# Substitutions in a nanobody designed against a RimP N-terminal domain-containing protein

Target sequence, from an Armatimonadota bacterium: MKQRRRLLHQRLEELAKVAKRICPEAEISFDLNRVEEIDAWLQVIVPDGKEEEVHDALRPLSEDIHQRDNLWIGLRILERSEVKDFELAGKERGG

Starting nanobody: QVQLQESGGGLVQPGGSLRLSCAASGLTIDPQLTGWFRQAPGKEREFVAMIFRGGKKTDYADSVKGRFTISRDNGKNTVYLQMDSLKPEDTAVYYCAAANFDVFNYRRRSVYSSWGQGTQVTVSS

Computed backbone of the complex, before any changes:
Amino acid sequence: MKQRRRLLHQRLEELAKVAKRICPEAEISFDLNRVEEIDAWLQVIVPDGKEEEVHDALRPLSEDIHQRDNLWIGLRILERSEVKDFELAGKERGG
Amino acid sequence: QVQLQESGGGLVQPGGSLRLSCAASGLTIDPQLTGWFRQAPGKEREFVAMIFRGGKKTDYADSVKGRFTISRDNGKNTVYLQMDSLKPEDTAVYYCAAANFDVFNYRRRSVYSSWGQGTQVTVSS
Repeated sequence: MKQRRRLLHQRLEELAKVAKRICPEAEISFDLNRVEEIDAWLQVIVPDGKEEEVHDALRPLSEDIHQRDNLWIGLRILERSEVKDFELAGKERGG
Repeated sequence: QVQLQESGGGLVQPGGSLRLSCAASGLTIDPQLTGWFRQAPGKEREFVAMIFRGGKKTDYADSVKGRFTISRDNGKNTVYLQMDSLKPEDTAVYYCAAANFDVFNYRRRSVYSSWGQGTQVTVSS
């Protein structure tokens, strides 16, 4: 249990480092609260046009992590404009 | 709280074709995964096909590969399942599903947090 959580943190940091190497402007967040069968998730917000490149780099690594470490890390790669649109719609709904 | 609605189900003879549509609505960020599952009477819901958010990458259950094609309408919130060379064993309720996270084992139904109500496909002579 304690070793699994430490390994999970390490794997999330490894994925984040790859994302930052590809896209230094990436905004990265972790959520370590387990949701159903997912152990953790990594959210990466990138400039428009960078989503596919970052996803292509991260997805095989997350599969490797599952096969070697039995950790399920979910990936959520979003474009900046998409996040802005969601935030604006939430404000209008809330207002 | 994306809402998914399937359409295009029906009765068709063996060897026939159907095209299912999955329309998404609501205040949403585009899902990371959109897929189709099916459930025959007395069986568990099983994976059929999935398309990644970018629209270029897909995966299929072995039983439908080469006969079914999943696609997405760019700029629209609609995913399609073209079903060709239909067989009686394809008879099932077909469900559209969406997930906010790409996870290694996206064939498991538990990965998908949003589900449509299902559309019946019946293949019979």

The site on the target, a ribosome maturation factor RimP N-terminal domain-containing protein, combined helical residues (including Glu51, Glu52, His55, Asp56, Arg59, Glu63 and Glu82), strand residues (Trp41 to Gln43 and Ile73 to Leu78) and loop residues (including Glu37, Ile38 and Trp72). Numbering is sequential along each chain rather than by an antibody scheme.

All structures and outcomes came from a predictive model's assessment of the interface, and none from experiment. Each round made a substitution in the template, the best nanobody up to that point, and was compared with it.

## Round 1: Arg53 to Leu

Replacing Arg53 in CDR2 with Leu lowered predicted affinity. The arginine had formed salt bridges with the target's Glu51 and Glu82. The variant could not be placed reliably, but removing a positive charge between acidic residues was a plausible cause.

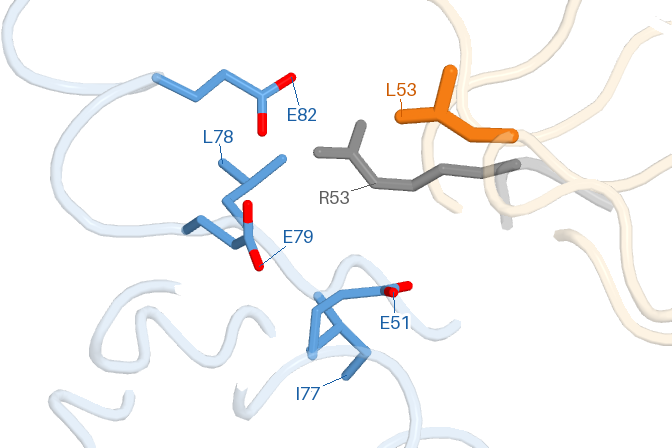
Arg53 to Leu overlaid on the template's pose near target Glu51 and Glu82, with the old side chain gray, the new one orange and target residues blue. In every panel, a dashed line is a polar contact in that particular model; the text goes by what most predictions agree on, which may be fewer bonds.

## Round 2: Ile29 to Phe

The variant with Phe in place of Ile29 ranked lower. This CDR1 isoleucine had rested against the target's Leu78, Glu82 and Phe86. No dependable binding mode emerged, and the rigid ring may have been too bulky for that space.

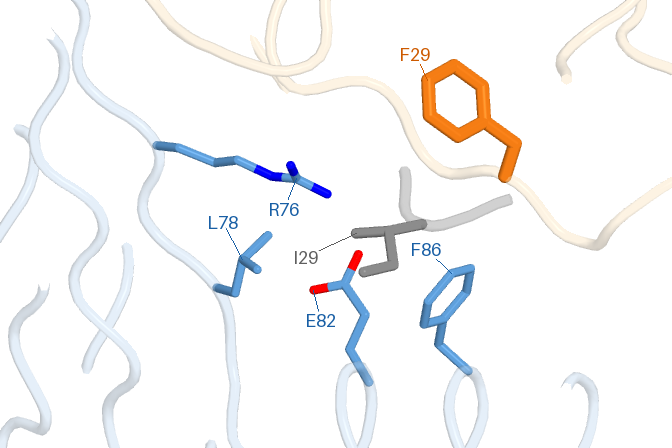
Ile29 to Phe superimposed on the template's pose, with target Leu78, Glu82 and Phe86.

## Round 3: Gln32 to Leu

Gln32 to Leu, also in CDR1, was predicted to be harmful. The glutamine had lain against the target's Arg76 and hydrogen-bonded to the backbone of Ile77. The variant's position was uncertain, but a leucine side chain cannot make that bond.

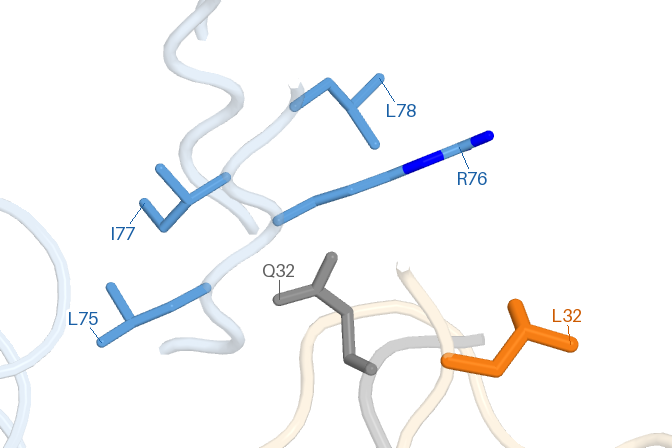
Gln32 to Leu overlaid on the template's pose beside target Arg76 and Ile77.

## Round 4: Asp102 to Gly

Changing Asp102 in CDR3 to Gly came out behind in the prediction. The aspartate had hydrogen-bonded to the target's His55, packed and formed a salt bridge with Arg59, and paired backbone to backbone with Leu75. The model found no convincing arrangement for glycine, which removes the carboxylate and may loosen the loop.

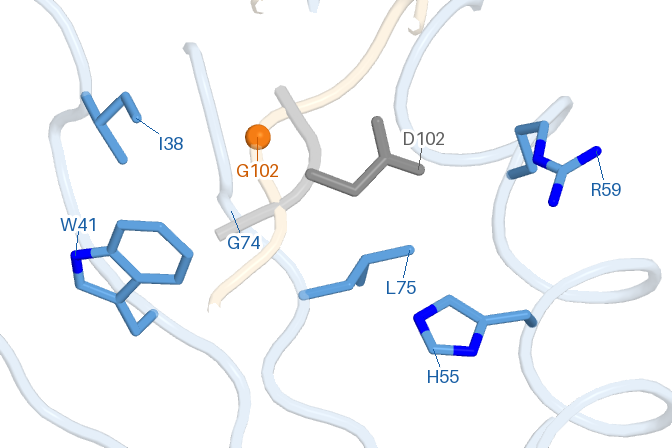
Asp102 to Gly, with target His55, Arg59 and Leu75.

## Round 5: Phe101 to Gln

Predicted affinity fell when Phe101 in CDR3 became Gln. The ring had covered the target's Ile38, Trp41, Gly74 and Arg76. The new complex was poorly defined, and a flexible polar side chain was probably a weak replacement on this largely nonpolar patch.

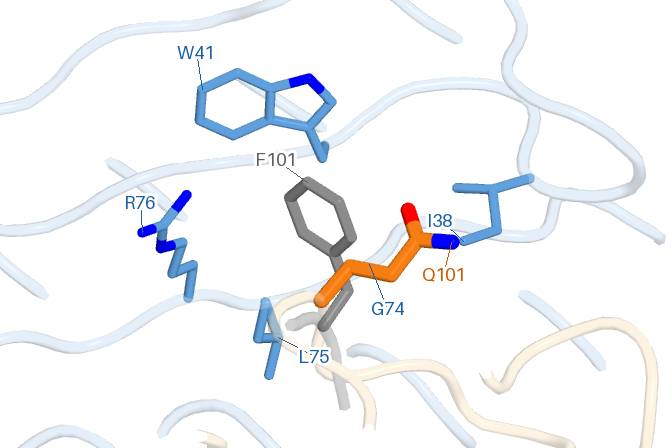
Phe101 to Gln placed on the template's pose near target Ile38, Trp41, Gly74 and Arg76.

## Round 6: Gln32 to Thr

Thr at position 32 ranked lower than Gln, again without a trustworthy placement. Threonine is polar but probably too short to reach the backbone of the target's Ile77. Together with the leucine result, this suggested a need for both length and hydrogen bonding.

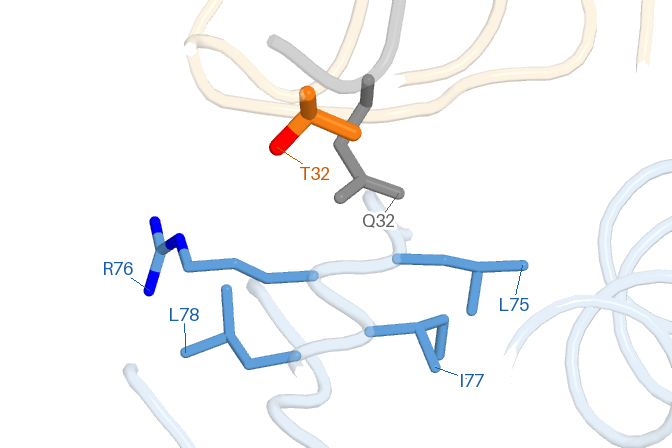
Gln32 to Thr, with target Leu75, Arg76, Ile77 and Leu78.

## Round 7: Phe101 to Leu

Phe101 to Leu was predicted to be damaging. Its contacts could not be established, but hydrophobicity alone appeared insufficient. Leucine lacks the broad, flat face that phenylalanine had presented to the target's Trp41, Gly74 and Arg76.

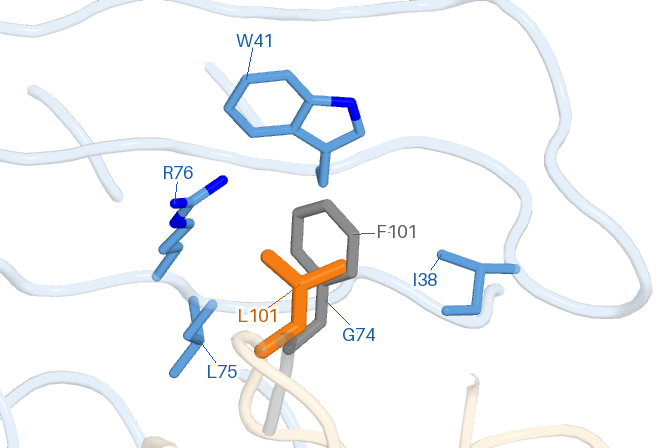
Phe101 to Leu superimposed on the template's pose near target Trp41, Gly74 and Arg76.

## Round 8: Phe101 to Trp

With Trp replacing Phe101, predicted affinity rose, and this variant became the template. The indole kept the contacts with the target's Trp41, Gly74 and Arg76, gave up Ile38, and reached Leu42, Gln43 and Leu75. Elsewhere, nanobody Thr28 and Lys56 gained packing against target Phe86 and Glu52, respectively. Wider aromatic coverage of the strands would explain the gain, particularly as Gly74 has no side chain and leaves room for a ring.

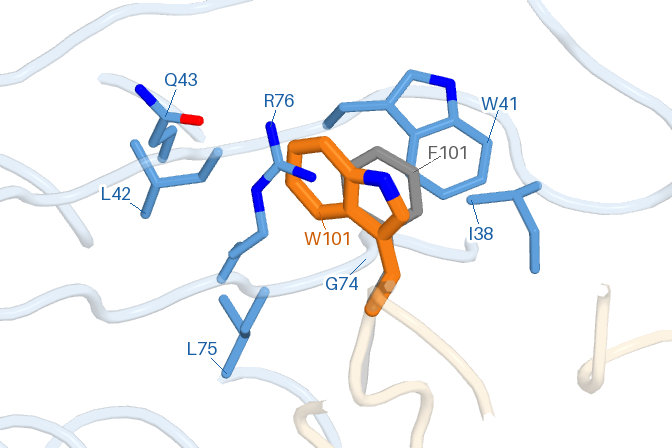
Phe101 to Trp, with target Trp41 to Gln43 and Gly74 to Arg76.

## Round 9: Lys56 to Arg

Lys56 to Arg in CDR2 was predicted to be tolerated, with essentially no change in rank, and was not retained. Arginine kept the salt bridge to the target's Glu52 and added another to Asp56. However, it lost the packing against Glu52, and nanobody Ser110 lost its hydrogen bond to target Glu37. These changes may have offset each other.

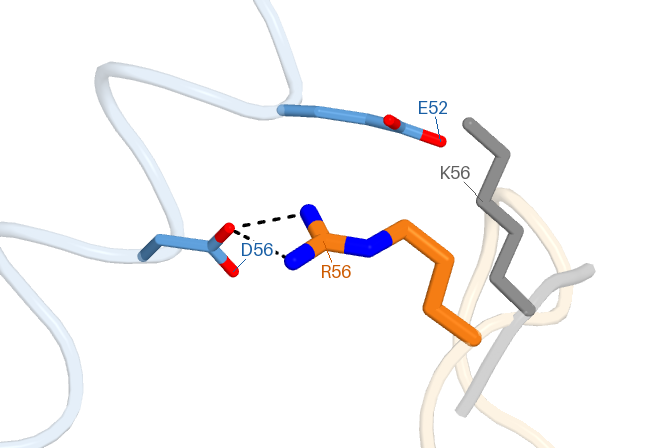
Lys56 to Arg beside target Glu52 and Asp56.

## Round 10: Phe104 to His

Substituting His for Phe104 in CDR3 ranked far lower. In the template, the phenyl ring had leaned on the target's Glu63, His66 and Trp72. The variant's binding mode was unresolved, although a smaller, more polar ring would be expected to shield this surface less well.

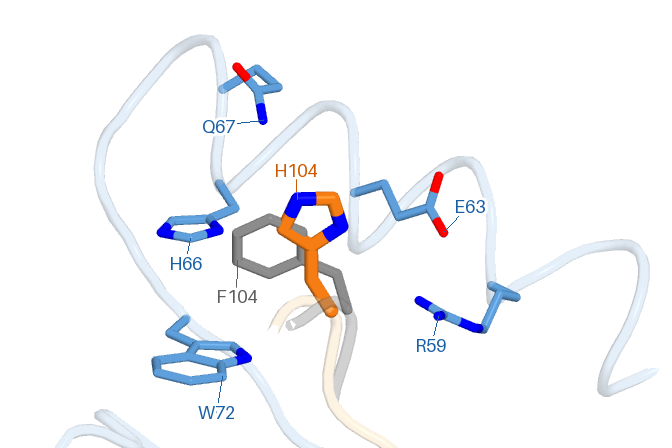
Phe104 to His, with target Glu63, His66 and Trp72.

## Round 11: Val103 to Trp

Predicted affinity fell sharply when Val103 in CDR3 became Trp. The valine had contacted the target's Ile38. The model could not dock the variant with confidence, perhaps because the indole did not fit a space suited to a compact side chain.

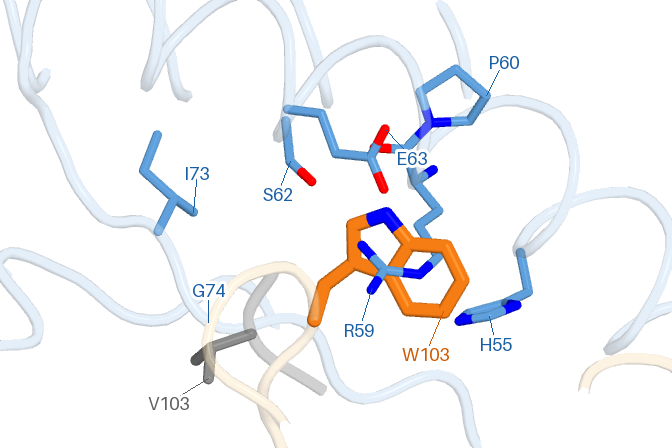
Val103 to Trp overlaid on the template's pose near target His55, Arg59, Glu63 and Ile73.

## Round 12: Val103 to Ser

Val103 to Ser came out far behind in the prediction, also with no reliable placement. Serine offers little nonpolar surface to the target's Ile38. The results for Trp and Ser together suggested that this position needed both modest size and hydrophobicity.

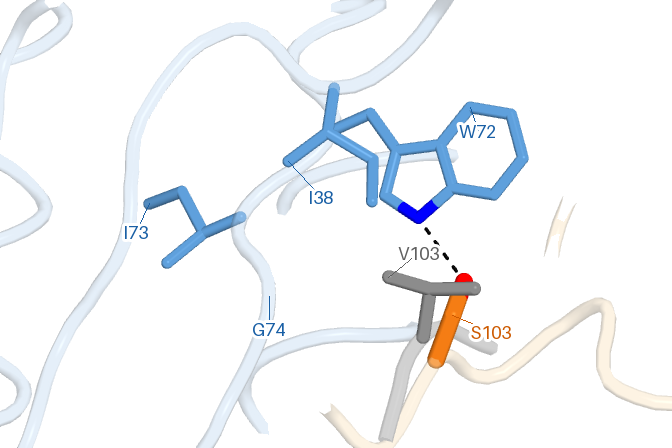
Val103 to Ser, with target Ile38, Trp72, Ile73 and Gly74.

## Round 13: Arg53 to Lys

Exchanging Arg53 for Lys was predicted to be strongly advantageous, and the variant became the template, carrying Trp101 with it. By this stage the arginine had bridged only to the target's Glu82. Lysine kept that salt bridge, packed against Glu51 and hydrogen-bonded to the backbone of Ile77. Nanobody Val103 also gained a backbone hydrogen bond to target Arg59, while Phe104 lost contact with target Trp72. Unlike leucine, lysine preserved the charge, and its smaller tip may have fitted better than arginine's.

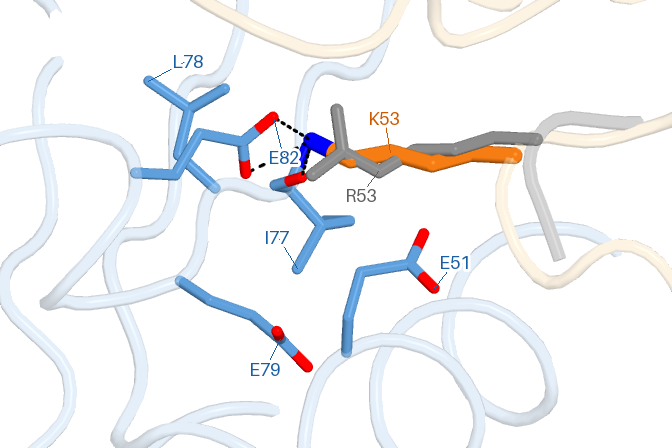
Arg53 to Lys among target Glu51, Ile77 and Glu82.

## Round 14: Asp30 to Pro

Pro in place of Asp30 in CDR1 ranked lower. The aspartate had sat near the like-charged target Glu82 but had also made a backbone hydrogen bond to it. Proline, which has no backbone NH, only packed there, and nanobody Lys53 traded packing for a salt bridge with target Glu51. Losing the hydrogen bond may have outweighed the relief from repulsion.

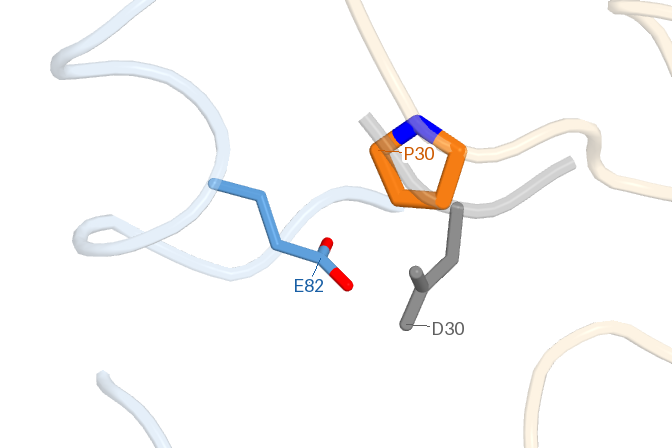
Asp30 to Pro beside target Glu82.

## Round 15: Asn105 to Phe

Asn105 to Phe in CDR3 was predicted to be very harmful. The asparagine had touched the target's Trp72. Phenylalanine reached Glu37 and Ile38 as well, and nanobody Phe104 regained its contact with Trp72. The added contacts did not explain the decline, though covering the charged Glu37 with a nonpolar ring could have been costly.

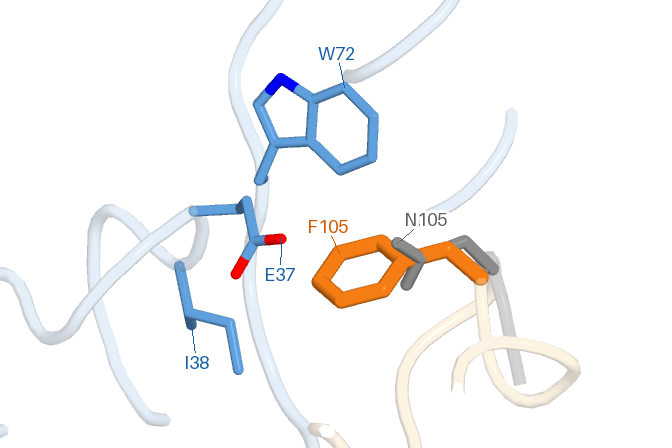
Asn105 to Phe, with target Glu37, Ile38 and Trp72.

## Round 16: Phe52 to Leu

Replacing Phe52 in CDR2 with Leu cut predicted affinity substantially. Both side chains packed against the target's His55 and Arg59, but their surroundings differed. Nanobody Lys57 lost its salt bridge with target Asp56 and approached the like-charged Arg59, and Val103 lost its backbone bond to that arginine. New packing by nanobody Asp102 on His55 and Phe104 on Trp72 did not compensate. The aromatic ring may have helped hold Arg59 in place.

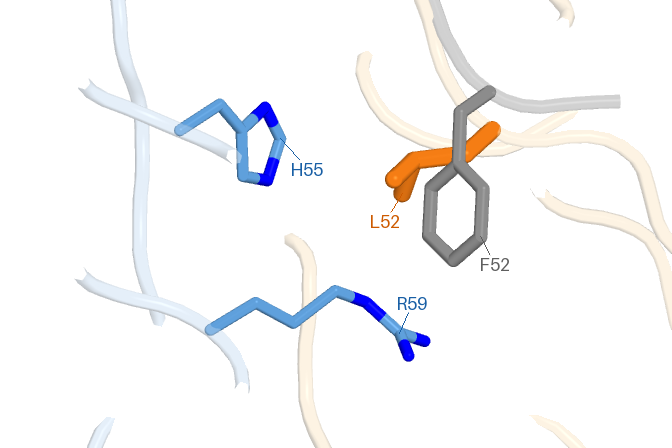
Phe52 to Leu against target His55 and Arg59.

## Round 17: Lys57 to Asn

The variant with Asn for Lys57 in CDR2 ranked much lower. A salt bridge with the target's Asp56 became a hydrogen bond, and nanobody Val103 lost its backbone bond to target Arg59. A short, neutral amide was probably a poorer partner for this acidic helix face.

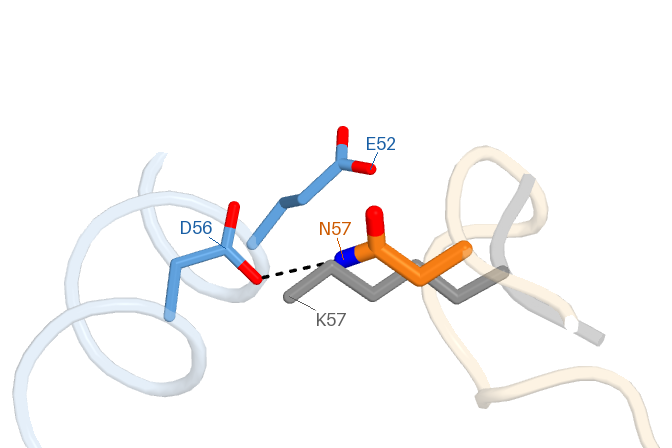
Lys57 to Asn near target Glu52 and Asp56.

## Final design and preferences of the target

The best design carried Phe101 to Trp and Arg53 to Lys. It ranked far higher than the starting nanobody, and its interface was predicted with moderate confidence.

Final sequence: QVQLQESGGGLVQPGGSLRLSCAASGLTIDPQLTGWFRQAPGKEREFVAMIFKGGKKTDYADSVKGRFTISRDNGKNTVYLQMDSLKPEDTAVYYCAAANWDVFNYRRRSVYSSWGQGTQVTVSS

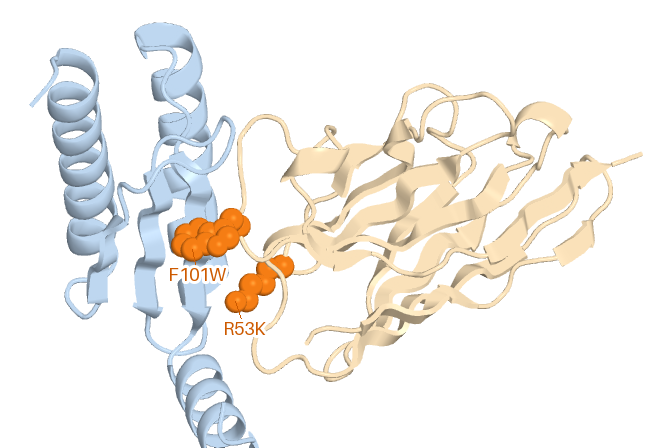
The final complex, with the target pale blue, the nanobody pale orange and the side chains that differ from the start as orange spheres.

The predictions favored positive charge in CDR2 facing the target's acidic helices: Lys53 at Glu51 and Glu82, Lys57 at Asp56, and either Lys or Arg at position 56 beside Glu52. They also favored aromatic rings, with Trp101 across the target's strands, Phe52 on His55 and Arg59, and Phe104 on Glu63 and His66. Compact hydrophobic side chains suited nanobody positions 29 and 103, while Gln32 and Asp102 supplied polar links to the target's strand backbone, with Asp102 also pairing with Arg59.

The predictions argued against neutralizing nanobody positions 53, 57 or 102, replacing the favored rings with smaller or more polar groups, and exchanging Gln32 for a short or nonpolar residue. Serine at 103, proline at 30 and bulky rings at 29, 103 or 105 were likewise disfavored, at 105 despite a wider contact with the target.